The target is a glycerophosphodiester phosphodiesterase from Spirochaetales. Its site is a surface of helices, a strand and adjoining loops, where aromatic and aliphatic side chains lie among charged and polar ones.

Target sequence: MKIIAHRGFSGVYPENTMLAFRKAIEIGADGIELDVHLSKDGQVMIIHDEALKRTTGLDGVVSDYTRAELEKISAGKTKNDEFGFTPIPSLEEYLAFMAEHKDKFTNIELKTAPVYYPEIEEKTLELVRKFDLEKNIIYSSFNWLSIERIQRLGTISETGLLFSGMKLYNQAHIIKALGINYFHPDFNDLTDEIVKSYLDNKVGLNVWTVNEIEDMKVCLSWNIDGLITNFPDRAISIAR

Starting minibinder, 68 residues: MEFDLTSKPYQHFNKNFAAFLKELEERNVDVEDEEKVAKVIKPVLEDFPDEEEVDDVVEEFLEILQRR

In silico complex, binder last:
Amino acid sequence: MKIIAHRGFSGVYPENTMLAFRKAIEIGADGIELDVHLSKDGQVMIIHDEALKRTTGLDGVVSDYTRAELEKISAGKTKNDEFGFTPIPSLEEYLAFMAEHKDKFTNIELKTAPVYYPEIEEKTLELVRKFDLEKNIIYSSFNWLSIERIQRLGTISETGLLFSGMKLYNQAHIIKALGINYFHPDFNDLTDEIVKSYLDNKVGLNVWTVNEIEDMKVCLSWNIDGLITNFPDRAISIAR
Amino acid sequence: MEFDLTSKPYQHFNKNFAAFLKELEERNVDVEDEEKVAKVIKPVLEDFPDEEEVDDVVEEFLEILQRR
């Protein structure tokens, strides 16, 4: 079971920041999950919400600001700015760092629902190829059109379909038919029967967001592919 | 293929993709049964104003499934 740091080591450090990513690698996570949007000037930026308010305290949305402006904004509000200046990263900065850690992988979530960013798939793939990291990437989205688009661009990276809000017992076949490698379900939508259905049909499972130790033990018993957690330290203590 | 996956009909289908998966689940539809898959897609798109574009989306989605 791979341990995937959700937005980096976000249980302790500010989510979707270089600090949280470095700390996840330092403690021995197998990979990092992160979220991308486009800036006003079409740059791929790492942040979860379209709105800046929750992580930065500023009004507006990512697409109102250029990359240069976003890189001057600290995203540490969820940790009460305890760690000082922790700016919104670009995907370019992140991939430059990960090019030195090619034993690790990244799950890039394309944030294209409900807001669709023209060319985000192309721009993300271009950056990943620039750093020779295609073999180290999983693309995921709630928007299956983003998955279809990035597959049509000819990436060798694997893909995952995100879903939440209901139990899906019988959908492994459609996910495979769409050429998708992984199902990324909400832990709360899983049962033993559902997990067995996907794994028996050779659809891998990357389960989110699993923060409680007892839920991590359940995921270990299921032999899922990846555990997406804010607390990779807890997951490492149990699985290793 | 040069089909525009960002077109309004596809955006409408994507907005309703969760409902499509729910209908496949509830009806126990086999993805290889193209006729049944088409019958699930069409109601999901019923609020889309152009019925010819609905048929185009259904045909393209079935072609995507066949390529895999």

Every structure and binding outcome here comes from prediction, and none from experiment. All swaps are in the binder, and residues numbered above 100 belong to the target.

## Variant 1: Phe17Gln and Arg68Lys

With Phe17Gln and Arg68Lys, computed binding goes down. In the starting design, Phe17 in helix 1 rests against target Trp144, while the terminal Arg68 forms a salt bridge with Glu148 and hydrogen bonds to Gln151 and the Leu178 backbone. The variant cannot be placed reliably on the target, and the starting design remains the current lead.

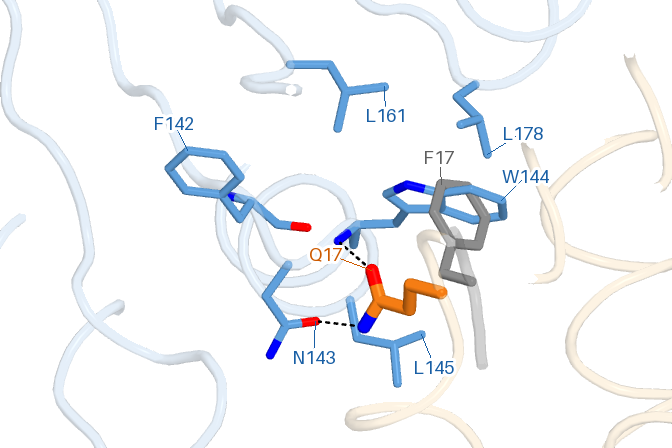
Phe17Gln near target Trp144 and Leu178, with the old side chain in gray, the new one in orange and target residues in blue. Here and below, any dashes link polar atoms that lie close in one sampled model; the description keeps to bonds found in a majority of the models.

## Variant 2: Phe17Gln

Phe17Gln alone is also predicted to bind more weakly. Again no dependable binding position emerges, so this swap is harmful even with Arg68 intact. A polar amide is probably a poor substitute for a phenyl ring against the indole of target Trp144.

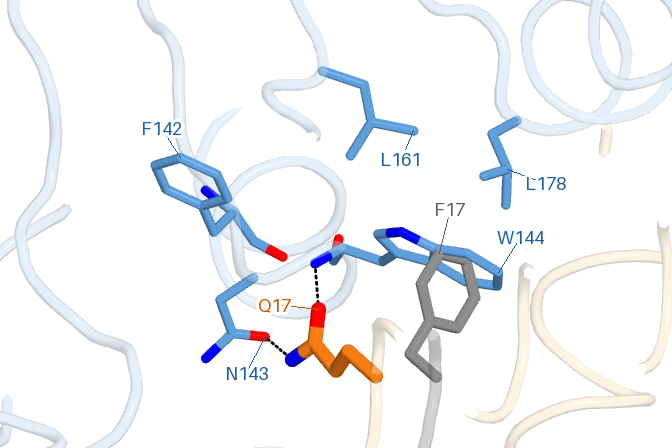
Phe17Gln with target Phe142, Trp144, Leu161 and Leu178.

## Variant 3: Asn14Gln, Ala18Phe and Ala19Lys

Asn14Gln, Ala18Phe and Ala19Lys, all in helix 1, are together predicted to stabilize the complex. Whereas Asn14 hydrogen bonds to target Asn143, the longer Gln14 reaches the backbone of Phe142 and Trp144. Phe18 keeps the alanine's contact with Phe163 and extends to Leu161. Position 19 has no lasting contact before or after.

Nearby, binder Leu21 shifts from target Phe163 to Ile174. Backbone hydrogen bonding and fuller hydrophobic burial plausibly explain the gain, although no swap is isolated. All three carry forward into the current lead.

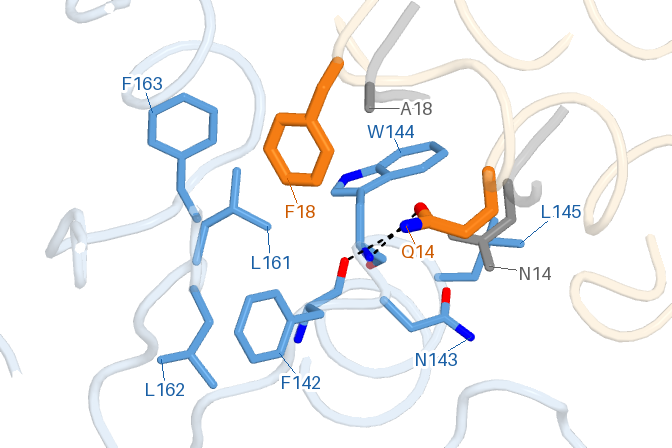
Asn14Gln and Ala18Phe with target Phe142, Asn143, Trp144, Leu161 and Phe163.

## Variant 4: Gln14Arg and Phe18Tyr

Computed binding falls sharply with Gln14Arg and Phe18Tyr, and the lead stands. The model finds no trustworthy arrangement of the complex. Arginine may be too bulky where Gln14 meets the target backbone, or the tyrosine hydroxyl may sit poorly beside nonpolar Leu161 and Phe163.

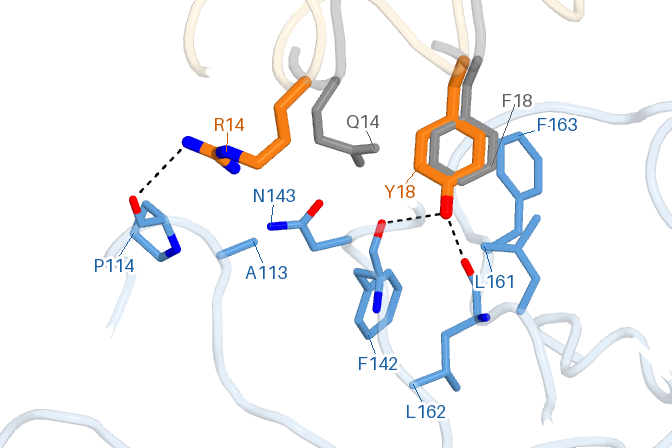
Gln14Arg and Phe18Tyr near target Phe142, Asn143, Leu161 and Phe163.

## Variant 5: Leu5Pro

The Leu5Pro variant is predicted to bind more tightly and becomes the current lead. In the binder's N-terminal loop, Leu5 touches target Leu145, Glu148, Arg149 and Arg152. Pro5 retains Leu145 and Arg149, gives up the others and meets Tyr116. Proline often pairs well with aromatic rings and also restricts the backbone, and either effect could account for the gain.

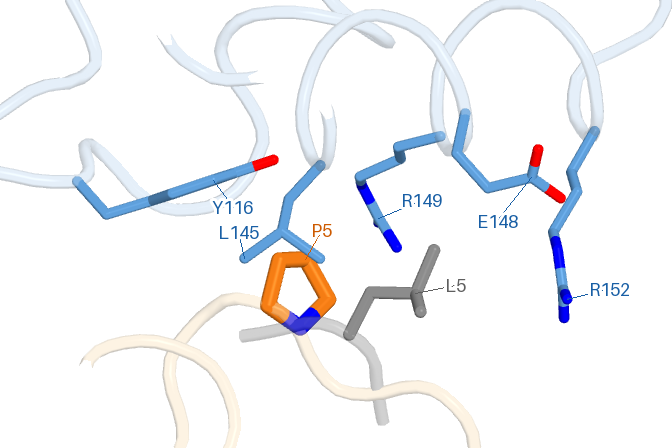
Leu5Pro with target Tyr116, Leu145, Arg149 and Arg152.

## Variant 6: Phe3Tyr and Tyr10Met

Phe3Tyr with Tyr10Met is predicted to bind worse, so neither is kept. Phe3, in the same loop, lies across target Leu145, Glu148, Arg149 and Arg152, but Tyr3 holds only Glu148 and Arg152. In helix 1, Met10 preserves the contact with Leu145 and adds Trp144. The reduced packing at position 3 may outweigh that addition, though the swaps are not separated.

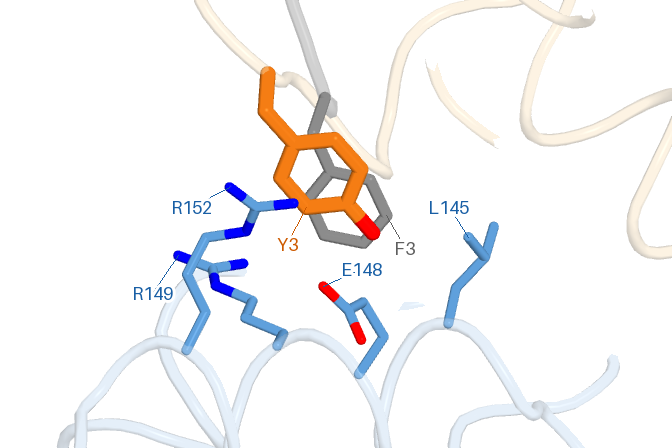
Phe3Tyr beside target Leu145, Glu148, Arg149 and Arg152.

## Variant 7: Val31Arg and Ile64Leu

Val31Arg and Ile64Leu are predicted to destabilize the complex severely and are dropped. In the lead, loop residue Val31 touches target His173 and Ile174, and Ile64 in helix 3 sits against Trp144 and Glu148. The variant's placement is too uncertain to assign contacts. A long, charged side chain beside Ile174 could be responsible, as could altered branching next to Trp144.

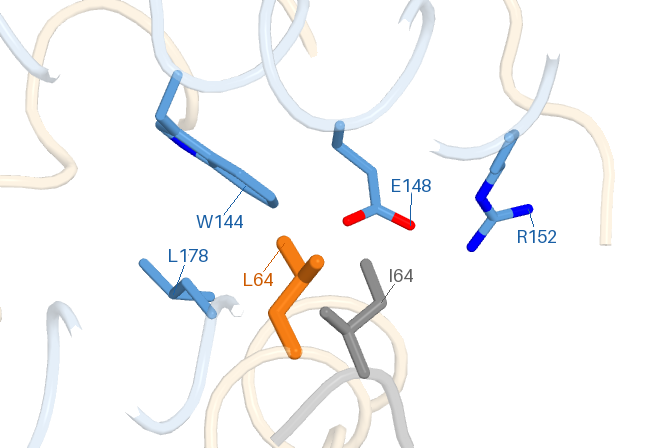
Ile64Leu, with the variant laid onto the earlier design's pose, near target Trp144, Glu148, Arg152 and Leu178.

## Variant 8: Lys22Asn and Arg68Lys

With Lys22Asn and Arg68Lys, computed binding goes up. Lys22 in helix 1 lies along target Met166 and Leu168 and hydrogen bonds to the Lys167 backbone. Asn22 instead touches Tyr169 and hydrogen bonds to Gln171. Binder Glu26 gains a hydrogen bond to Tyr169, while those from Glu25 to the Tyr169 backbone and from the Leu21 backbone to Gln171 disappear.

Arg68, which in the lead touches only Ala177, becomes a lysine with no stable contact. The rearrangement around Tyr169 therefore seems the likelier source of the gain, though this is untested. Both swaps enter the current lead.

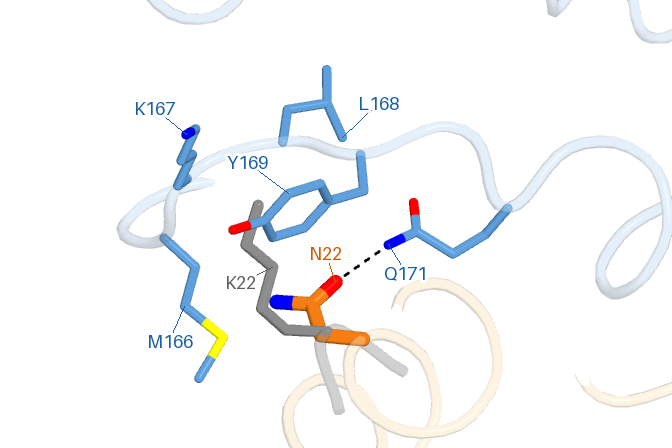
Lys22Asn with target Met166, Lys167, Leu168, Tyr169 and Gln171.

## Variant 9: Phe3Leu and Leu21Met

The variant carrying Phe3Leu and Leu21Met is predicted to bind more weakly and is set aside. Leu3 touches the same target residues as Phe3, and Met21 in helix 1 adds Gln171 and Ile175 to the existing Ile174 contact. Binder Gln14 loses its packing against Trp144, but otherwise the contacts do little to explain the decline.

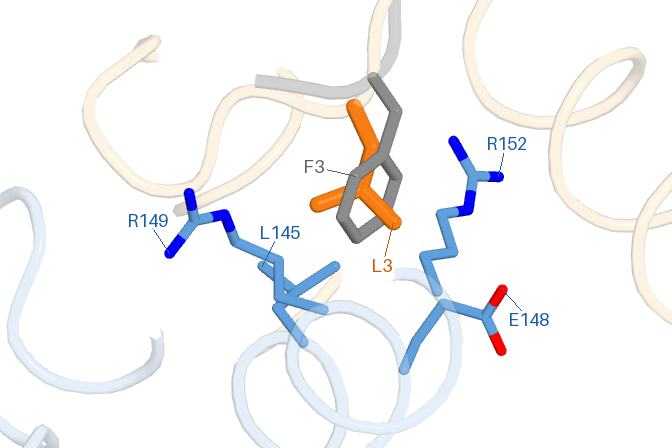
Phe3Leu beside target Leu145, Glu148, Arg149 and Arg152.

## Variant 10: Leu21Met, Asp47Glu and Asp55Gln

Combining Leu21Met, Asp47Glu and Asp55Gln sends computed binding far down, leaving the lead unchanged. Met21 touches target Gln171 as well as Ile174, while loop position 47 and helix 3 position 55 stay out of steady contact. The N-terminal loop loosens, with Phe3 leaving Arg152, Pro5 leaving Leu145 and Thr6 leaving Tyr116. That may underlie the drop, but its link to these swaps is unclear.

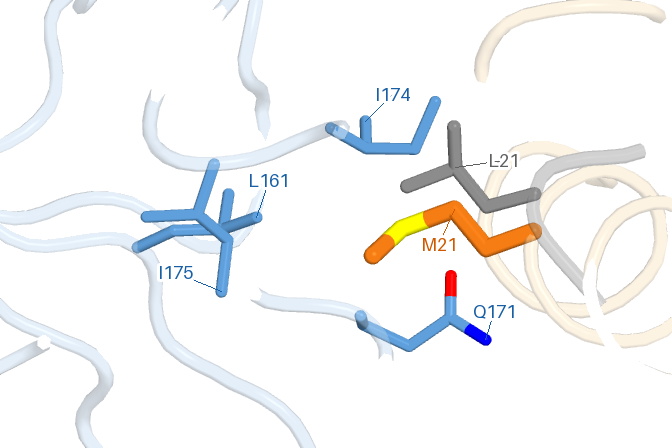
Leu21Met with target Leu161, Gln171, Ile174 and Ile175.

## Variant 11: Gln11Asp and Gln14His

Gln11Asp plus Gln14His is predicted to bind much worse and is not retained. No reliable complex is obtained. Since Gln11 in helix 1 has no persistent target contact, suspicion falls on position 14, where a rigid imidazole may fail to reproduce glutamine's hydrogen bonds to the Phe142 and Trp144 backbone. The new charge at position 11 could also contribute.

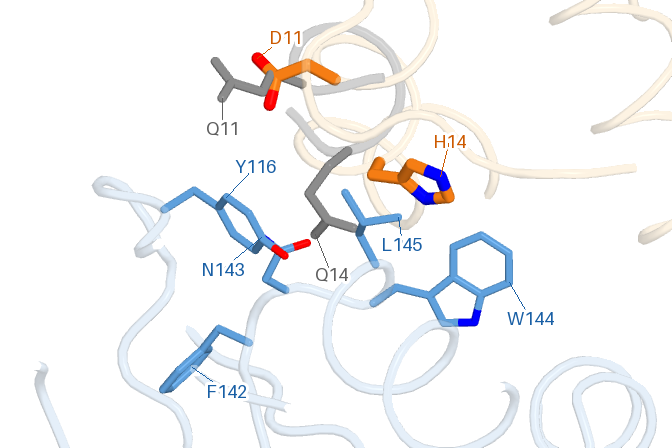
Gln11Asp and Gln14His near target Tyr116, Phe142, Asn143 and Trp144.

## Variant 12: Phe3Leu and Glu25Val

A large loss of computed binding follows Phe3Leu and Glu25Val, and the lead holds. This time Leu3 disengages from the target, unlike in variant 9. In helix 1, Glu25 lies against Tyr169 and Asn170, whereas the shorter Val25 touches only Gln171. The binder appears to weaken its hold on separate parts of the site at once.

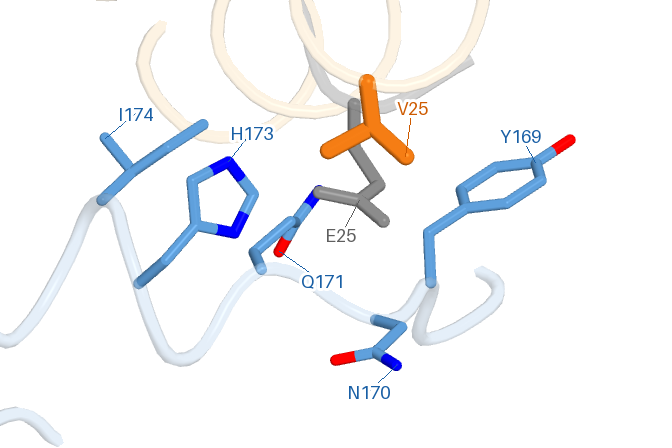
Glu25Val with target Tyr169, Asn170 and Gln171.

## Variant 13: Phe17Gln, Asp47Glu and Glu60Ser

Phe17Gln, Asp47Glu and Glu60Ser are predicted to destabilize the complex greatly, and none is kept. Gln17 still touches target Trp144 and hydrogen bonds to the Phe142 and Trp144 backbone, but lacks the phenyl ring's contact with Leu178. Ser60 in helix 3 forfeits the salt bridge to Arg152, and position 47 remains unengaged. Binder Phe3 also loses Glu148, Arg149 and Arg152. The new hydrogen bonds apparently cannot offset these losses.

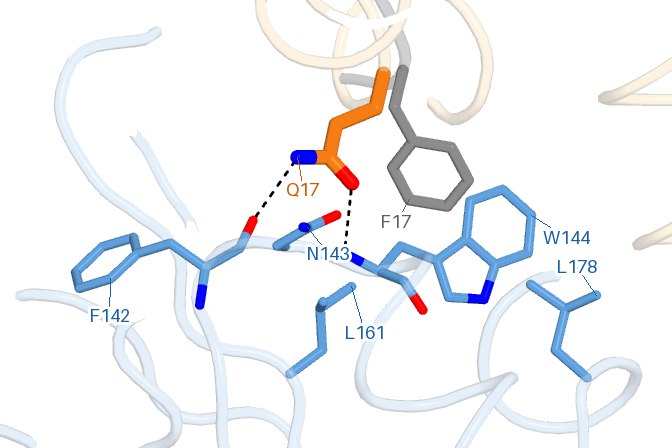
Phe17Gln among target Phe142, Asn143, Trp144 and Leu178.

## Variant 14: Lys19Tyr, Leu21Tyr and Glu26Asp

With Lys19Tyr, Leu21Tyr and Glu26Asp in helix 1, the binder is predicted to bind far more weakly, so the lead stays. Its position on the target becomes uncertain. In the lead, Lys19 only grazes Met166, Leu21 rests on Ile174 and Glu26 hydrogen bonds to Tyr169. Tyrosine may crowd Ile174, and aspartate may fall short of Tyr169.

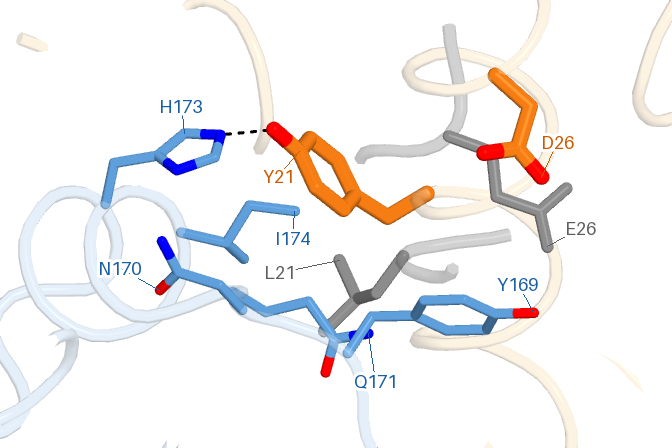
Leu21Tyr and Glu26Asp near target Tyr169, Gln171 and Ile174.

## Variant 15: Leu21Met and Leu65Ile

Computed binding drops steeply with Leu21Met and Leu65Ile, and both are discarded. The variant has no well-defined binding mode. In the lead, Leu21 meets target Ile174, and Leu65 in helix 3 meets Ala177 and Leu178. Met21 allows a defined complex in variants 9 and 10, which suggests that the β-branched Ile65, or the combination, disturbs the fit.

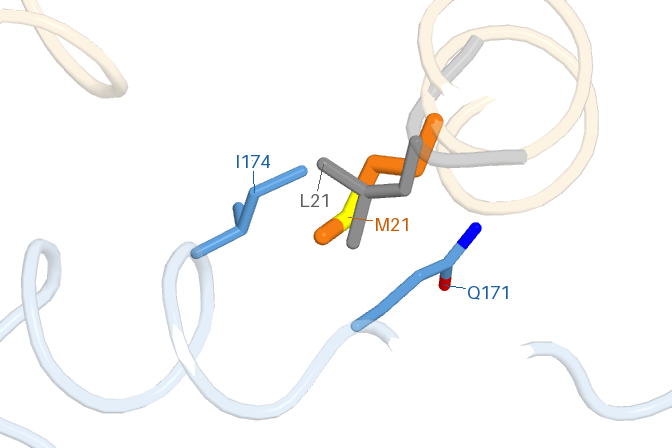
Leu21Met beside target Gln171 and Ile174.

## Variant 16: Thr6Lys, Gln14Asn and Pro49Ala

Thr6Lys, Gln14Asn and Pro49Ala yield a variant predicted to bind far worse, and it is not adopted. Lys6 loses the loop contact that threonine makes with target Tyr116. Asn14 touches only Asn143, probably being too short for glutamine's backbone hydrogen bonds, and loop position 49 has no lasting contact either way. Binder Phe3 and Pro5 also lose packing, and new contacts from Met1 to Arg152 and Phe18 to Phe183 seem insufficient to compensate.

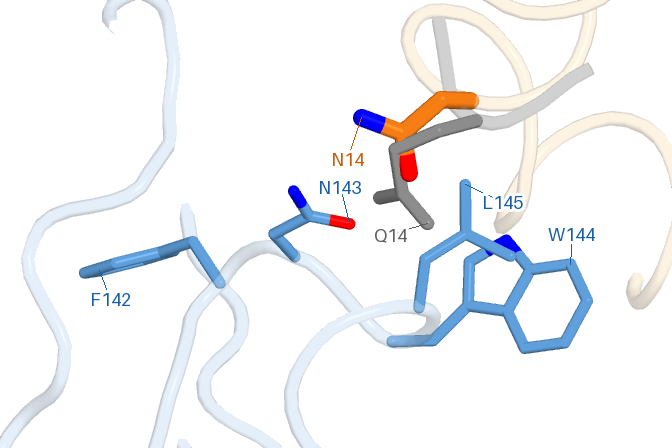
Gln14Asn with target Phe142, Asn143, Trp144 and Leu145.

## Final design

The best design is variant 8, which carries Leu5Pro, Asn14Gln, Ala18Phe, Ala19Lys, Lys22Asn and Arg68Lys. It is predicted to bind far better than the starting design, and its interface is modelled with confidence.

Final sequence: MEFDPTSKPYQHFQKNFFKFLNELEERNVDVEDEEKVAKVIKPVLEDFPDEEEVDDVVEEFLEILQRK

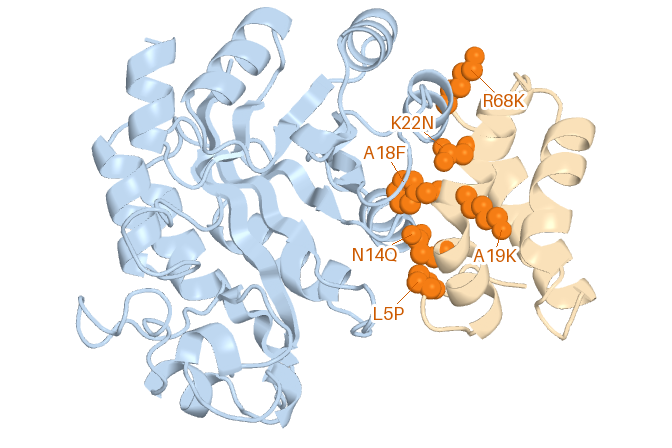
The whole final complex, with the target in pale blue, the binder in pale orange and side chains that differ from the start as orange spheres.

## What the target wants from a binder

The predictions favor a hydrophobic center, with binder Phe13, Phe17, Phe61 and Ile64 around target Trp144, Leu65 on Leu178, and Phe18 on Leu161 and Phe163. Alongside it they favor glutamine at position 14, whose amide reaches the target backbone. In the N-terminal loop, Phe3, Pro5 and Thr6 cover the surface from Arg152 to Tyr116. Elsewhere the preferred arrangement has aliphatic Leu21, Leu24 and Val31 against Ile174, polar Asn22, Glu25 and Glu26 around Tyr169, and acidic Glu60 paired with Arg152.

Only the benefit of Pro5 and the cost of Gln17 rest on single swaps. With that limit, the predictions argue against a polar residue at position 17, arginine, histidine or asparagine at 14, tyrosine at 3, 18 or 21, arginine at 31, and shorter side chains at 25, 26 or 60. Even conservative hydrophobic swaps at 3, 21, 64 and 65 appear only in variants with weaker computed binding, suggesting that this site favors side chains of a particular shape as well as nonpolar character.